# Engineering a nanobody against a CS domain protein

A glutamate on one strand of the target, a CS domain-containing protein from Alveolata, lay against the starting nanobody's CDR2 loop and formed hydrogen bonds along its backbone. All structures and binding effects described here were predicted by computation, and none was measured.

Target sequence: MMGGKGGGMGGKGGGGGEDKDEVEKAAADGKYHWQQKGEEIQVRFPSETALTKKDVSVKFKRASLQVTVQGVIMLDGALKGTVEVDECTWCLAPGGTELQVMLTKQSEGDWASLMQ

Starting nanobody: QVQLQESGGGLVQPGGSLRLSCAASGYGSRPPSMNWVRQAPGEGREWVSGIGARGSFTYYADSVKGRFTIARDNVKNTLYLLMDSLKSDDTAVYYCARFRNAGWEPDPGTYWGQGTQVTVSS

The predicted pose of the binder on its target:
Amino acid sequence: MMGGKGGGMGGKGGGGGEDKDEVEKAAADGKYHWQQKGEEIQVRFPSETALTKKDVSVKFKRASLQVTVQGVIMLDGALKGTVEVDECTWCLAPGGTELQVMLTKQSEGDWASLMQ
Amino acid sequence: QVQLQESGGGLVQPGGSLRLSCAASGYGSRPPSMNWVRQAPGEGREWVSGIGARGSFTYYADSVKGRFTIARDNVKNTLYLLMDSLKSDDTAVYYCARFRNAGWEPDPGTYWGQGTQVTVSS
């Protein structure tokens, strides 16, 4: 057994029993990675070119998500569950190296997949 | 109305540590994403760190990764920045901020605190 679980410094940065799935998952098409922790989901879209805010369009709805990067639709469809739209946001990593989309789930519980 | 108040700054020697706090109010029952931004004398503002609404995801500028830790306590409505291994380059006024739009840079609609001075000096 790894023994390092307790060494993850008890309840910080993923403790508190909500970090059962700390492993990030890759989309089958390779376009994004996603990870859920507690009531939050992070979706990452790595970019080979430096992104600016003008390159990105993210549309949040209660049960769907559309992400466009440099005119290309990267995600568009129904989410597995519902989100608190006013708490969802996106950002660019420093240097524009990836788009990060953050979702807040409306309800507790792990999603088996990001999209329906 | 969003109100933000920083505290915990001070004078510290290189290699030292400080813990900044930001008391926040006025954003209702759902806490927003929050950020720390700093401004050194004669420089523009530099985004330092951000944290998701529930505190599960944290983000750091490359210049502070591994040395700074952002955290929040949504019961006390308080944002923290634990700064370890401080360097003279970390000398700045530190602001907590709520950005109105996505991005790790402030925009015209950003809510700012009044700032707390951190001085790292040998």

Residues are numbered sequentially along each chain, without an antibody numbering scheme. The glutamate was target E40. Nearby, binder R54 formed salt bridges with target E39 and E87, binder F57 lay across target Q35, K37 and E40 to Q42, and binder Y59 hydrogen-bonded to target Q42. CDR1 met target E84 and E87, while CDR3 followed target W90 to L92.

Each mutant was made from the best design so far, the incumbent, and compared with it. All mutations were in the binder.

## 1. S33I and N101G

With S33I and N101G, the modelled interface improved. In CDR1, serine had only grazed target T89. In a shifted pose, isoleucine packed against target E87, C88, T89 and M102 and made a backbone hydrogen bond to E87. G101 in CDR3 brushed target T89, and binder R98 gained a salt bridge to target E87 as R54 lost its own. The larger nonpolar side chain may have filled space better, although neither mutation was tested alone. Both were carried forward.

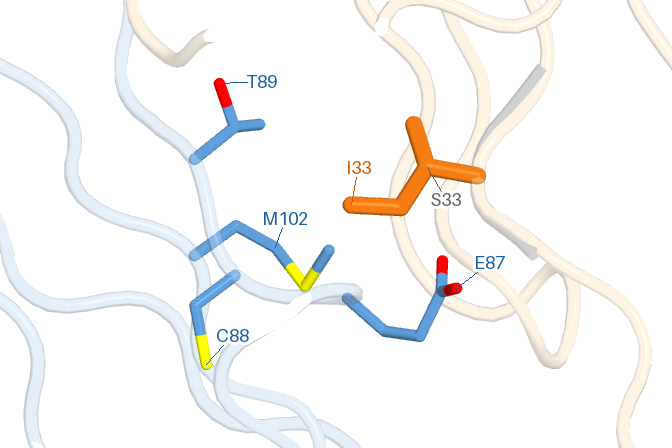
S33I beside target E87, C88, T89 and M102, with the old side chain gray, the new one orange and target residues blue. Each close-up shows one of several predicted models, with close polar atoms joined by dashes; the text goes by what most predictions agree on, which may be fewer bonds.

## 2. R54K and F57M

R54K with F57M was expected to reduce affinity sharply. No reliable pose emerged, although both CDR2 mutations looked conservative. Lysine kept the charge but lacked the guanidinium group that had paired with target E39, and methionine replaced the flat ring on the target's strands with a flexible chain. Either loss could have been responsible.

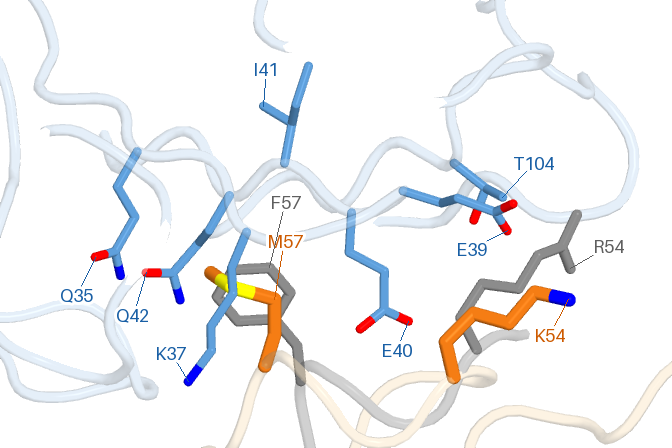
F57M and R54K with target Q35, K37, E39, E40 and Q42.

## 3. Y59N and G103D

The modelled interface deteriorated with Y59N and G103D. The CDR2 tyrosine had hydrogen-bonded to target Q42 and rested against C91, Q100 and M102, whereas asparagine merely brushed target M9 and G10. D103 in CDR3 gained a salt bridge to target K53, but the pose moved and binder R98 lost its bridge to target E87. The new charge pair apparently could not offset the losses.

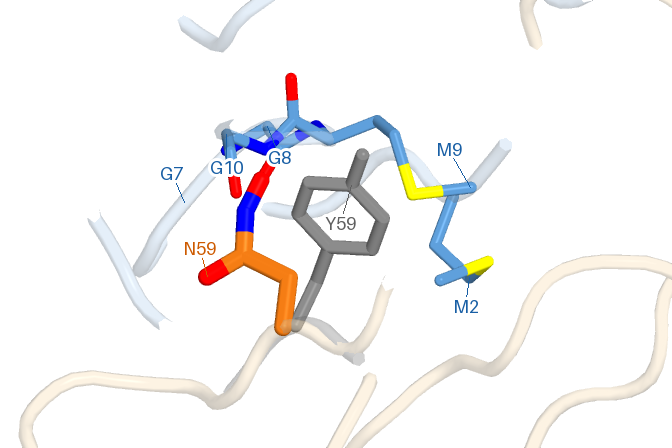
Y59N with target M2 and G7 to G10.

## 4. F57R and Y59T

Combining F57R and Y59T was expected to reduce affinity greatly. Both aromatic rings of CDR2 were removed, and the mutant could not be placed reliably on the target. Arginine might seem a good partner for target E40, but the broad packing supplied by the rings probably mattered more than an added charge.

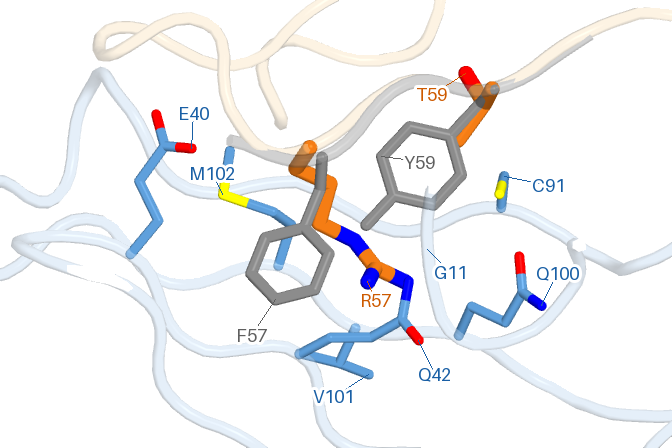
F57R and Y59T, laid onto the earlier pose, with target E40, Q42, C91, Q100 and M102.

## 5. F57N and R100Y

F57N and R100Y made the modelled interface deteriorate severely, leaving no dependable pose. Binder R100 in CDR3 had only skimmed target D86, while F57 had covered a wide patch of strand. Exchanging that ring for a small polar amide was therefore the likelier cause.

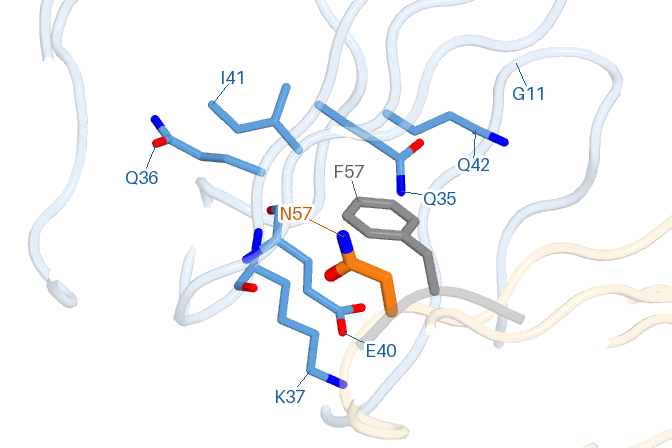
F57N with target Q35 to K37 and E40 to Q42.

## 6. P31R and G52S

The modelled interface improved greatly with P31R and G52S. In CDR1, proline had scarcely reached target E87, and arginine now packed against it, though without a salt bridge. In CDR2, serine turned glycine's glancing contact with target E40 into a hydrogen bond.

The pose shifted, and binder R54 regained its bridge to target E87 and its packing against T104. Binder R30 moved from target E84 to D86, and binder I33 let go of target E87. A small hydrogen-bond donor and a long cationic side chain plausibly suited this acidic surface, but their contributions could not be separated. This mutant became the incumbent.

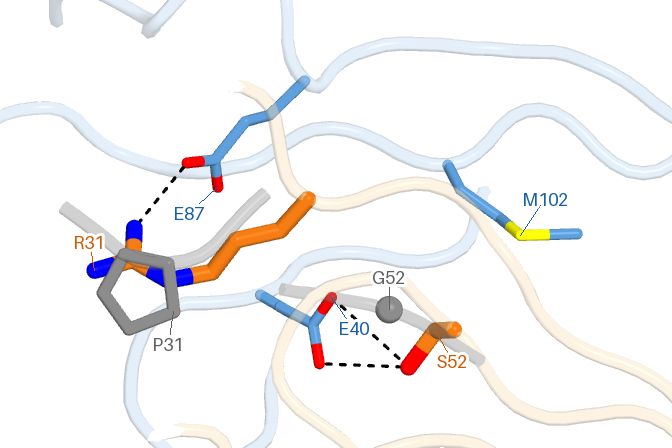
G52S and P31R with target E40, E87 and M102.

## 7. S56G and A102G

Together, S56G and A102G were expected to reduce affinity. G56 kept a backbone hydrogen bond to target E40 but lost serine's packing and side-chain bonds to E40 and the K37 backbone. In CDR3, G102 lost alanine's packing against target W90 and its backbone bond to target K53. Either glycine may also have loosened its loop.

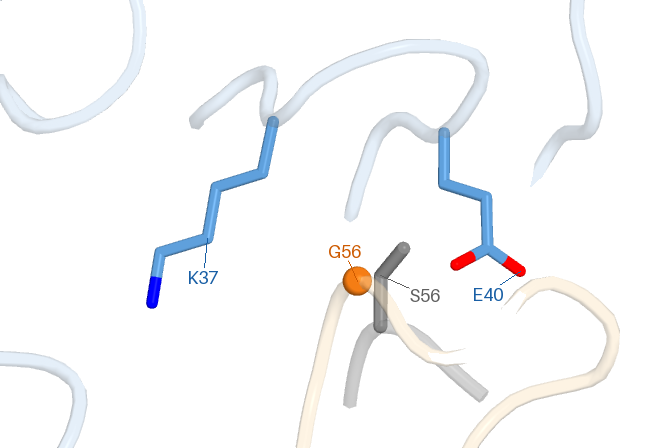
S56G with target K37 and E40.

## 8. F99Y and A102G

With F99Y and A102G, the modelled interface deteriorated. Neither ring at binder position 99 made steady contact with the target. G102 kept the backbone bond to target K53 but no longer rested on W90, and a new salt bridge from binder D107 to target K53 did not rescue the mutant. The missing alanine methyl was a plausible cause, though an indirect effect of Y99 remained possible.

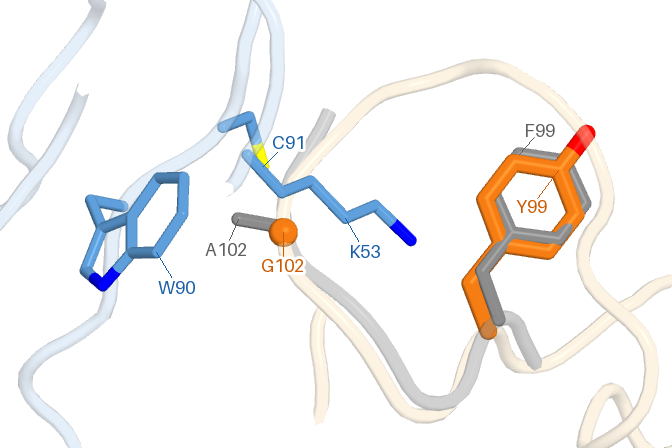
A102G and F99Y with target K53, W90 and C91.

## 9. G28T and A53P

G28T and A53P left predicted affinity essentially unchanged. Binder position 28 had no lasting target contact in either form. P53, lacking an amide hydrogen, gave up alanine's backbone bond to target E40 and lightly touched target E40, E87, M102 and T104. Added loop rigidity may have balanced that loss. The incumbent was retained.

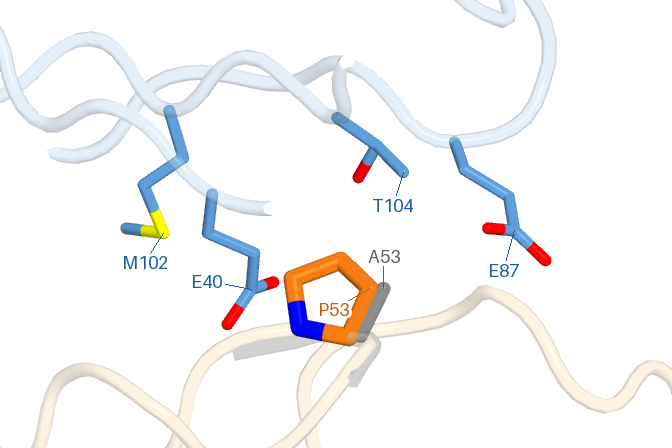
A53P with target E40, E87, M102 and T104.

## 10. I33P and A102G

The modelled interface deteriorated sharply with I33P and A102G. Proline still packed against target T89, while G102 again kept its bond to target K53 and lost W90. These contacts did not explain so large a decline. The pose shifted, perhaps because proline strained the CDR1 backbone.

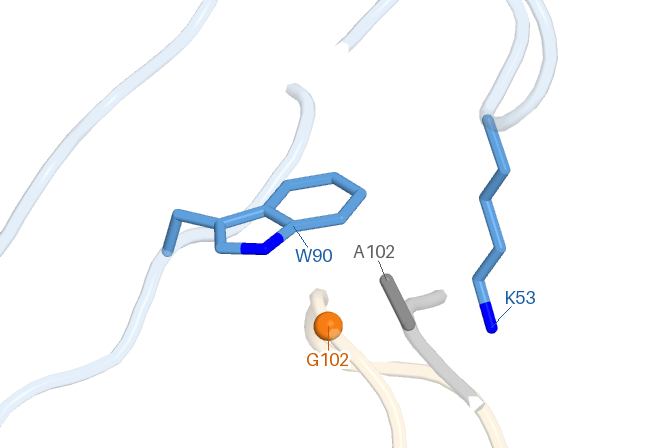
A102G with target K53 and W90.

## 11. R54E and Y59L

A large reduction in affinity was expected from R54E and Y59L. Reversing the charge at binder position 54 removed the salt bridges to target E39 and E87 and put a like charge beside E39. Leucine, in a shifted pose, touched target P94 in place of Q42, Q100 and M102, and had no hydroxyl to bond with Q42. Repulsion and lost packing probably both contributed.

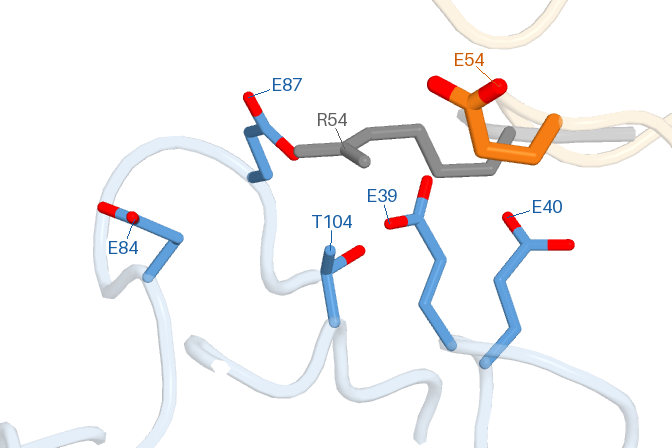
R54E with target E39, E40, E84, E87 and T104.

## 12. R30K and A102G

R30K paired with A102G was expected to reduce affinity. Lysine lay against target D86 as arginine had, but G102 lost the bond to target K53 and only grazed W90 and C91. The pose moved, and binder Y59 parted from target Q100. Every mutant containing A102G had fared worse, which suggested a role for the methyl group without isolating it.

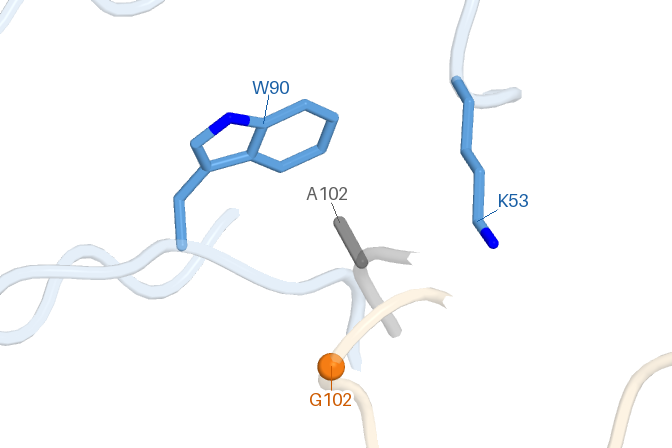
A102G beside target K53 and W90.

## 13. R31H and G101I

The modelled interface deteriorated under R31H and G101I. Histidine, shorter than arginine and mostly neutral, hardly reached target E87. I101 lost glycine's faint contact with target K53, and neighbouring binder A102 lost its backbone bond to that lysine. Reduced reach in CDR1 or a disturbed CDR3 backbone could have accounted for the result.

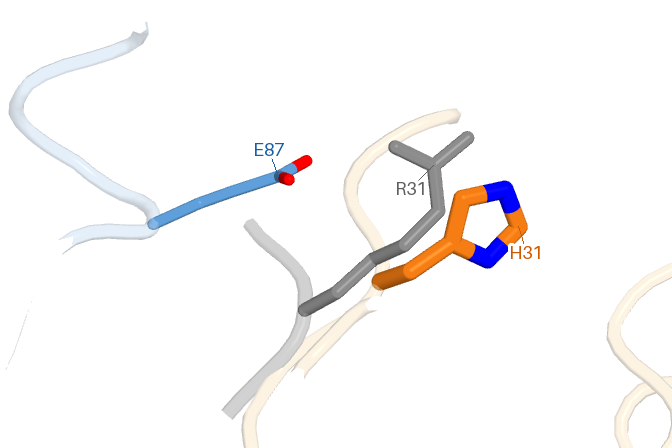
R31H with target E87.

## 14. A53R and R54I

A53R and R54I were expected to reduce affinity steeply. In effect, the binder's arginine moved back one position, where it bridged target E39 and E84. I54 kept contact with target E40 but could not bridge to E87. The pose shifted, and binder R30, G55 and W104 lost contacts with target D86, E40 and M102, respectively. The placement of the charge seemed to matter, since the loop's net charge was unchanged.

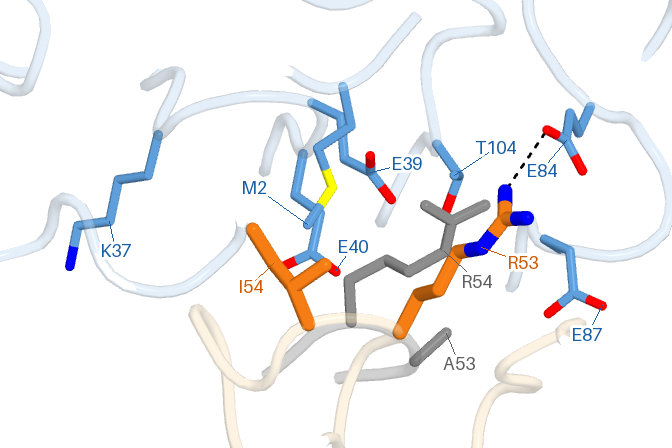
R54I and A53R with target E39, E40, E84 and E87.

## 15. F57E and G103E

With F57E and G103E, the modelled interface deteriorated drastically, and no trustworthy pose remained. E57 replaced an aromatic ring with a negative charge at a position that had adjoined target E40. E103 added bulk where glycine had skimmed target K53 and W90 to L92. Lost packing, repulsion and crowding were all possible causes.

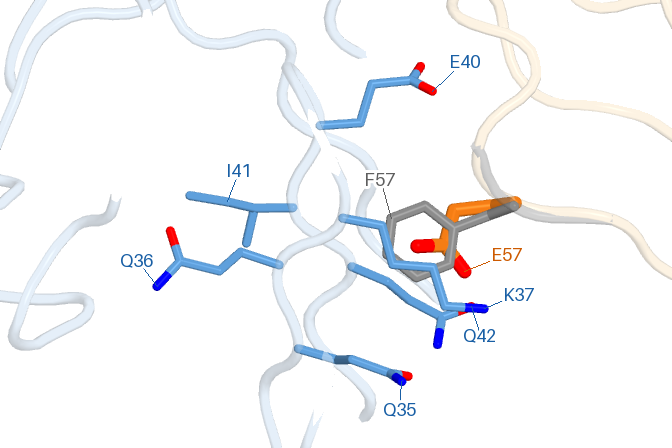
F57E, laid onto the earlier pose, with target Q35 to K37 and E40 to Q42.

## 16. I33L and R54N

I33L with R54N was expected to reduce affinity greatly. Leucine preserved the packing against target T89. Asparagine hydrogen-bonded to target E39 but, being short and neutral, gave up the salt bridges to E39 and E87. Binder G55 and A102 also lost their backbone bonds to target E40 and K53, respectively. Removal of the arginine was the more likely explanation.

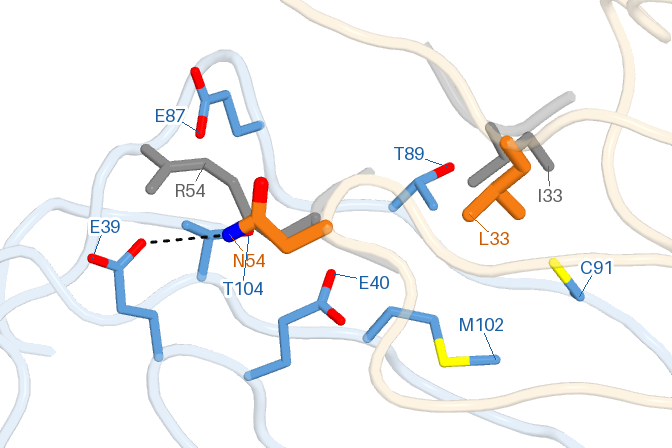
R54N and I33L with target E39, E40, E87 and T89.

## The best design and what the target favored

The best design was mutant 6, which carried P31R, S33I, G52S and N101G. Its interface was confidently modelled, and these mutations together were expected to enhance affinity greatly over the starting nanobody.

Final nanobody: QVQLQESGGGLVQPGGSLRLSCAASGYGSRRPIMNWVRQAPGEGREWVSGISARGSFTYYADSVKGRFTIARDNVKNTLYLLMDSLKSDDTAVYYCARFRGAGWEPDPGTYWGQGTQVTVSS

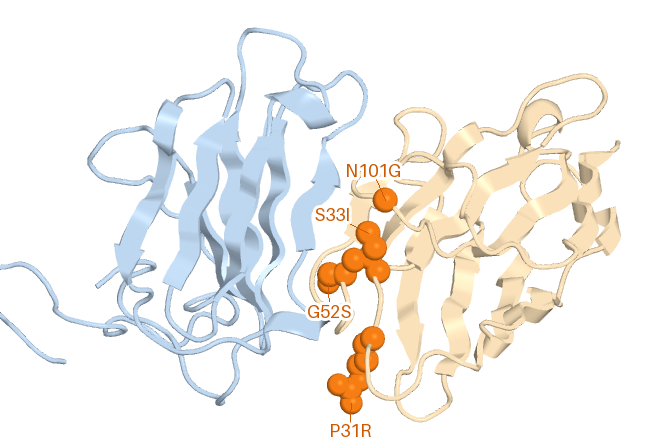
The whole final complex, with the target pale blue, the binder pale orange and side chains that differ from the start as orange spheres.

The predictions favored an interface centred on CDR2, with its backbone bonded to target E40 and small hydroxyl side chains at binder positions 52 and 56. They favored arginine at binder position 54 to bridge target E39 and E87, phenylalanine at 57 to cover the strands, and tyrosine at 59 to reach target Q42, Q100 and M102.

Around this core, the preferred binder placed R30 and R31 against target D86 and E87, and nonpolar I33 against target T89. In CDR3 it kept glycines at 101 and 103, A102 against target W90, and W104 against target C91 and M102.

The predictions disfavored mutants that replaced or moved binder R54, removed a CDR2 aromatic ring, trimmed S56 or A102 to glycine, or put proline at 33, whereas threonine at 28 with proline at 53 was tolerated. A new salt bridge was no guarantee of improvement when established contacts were lost. Because the mutations came in pairs, each preference for a single position remained an inference.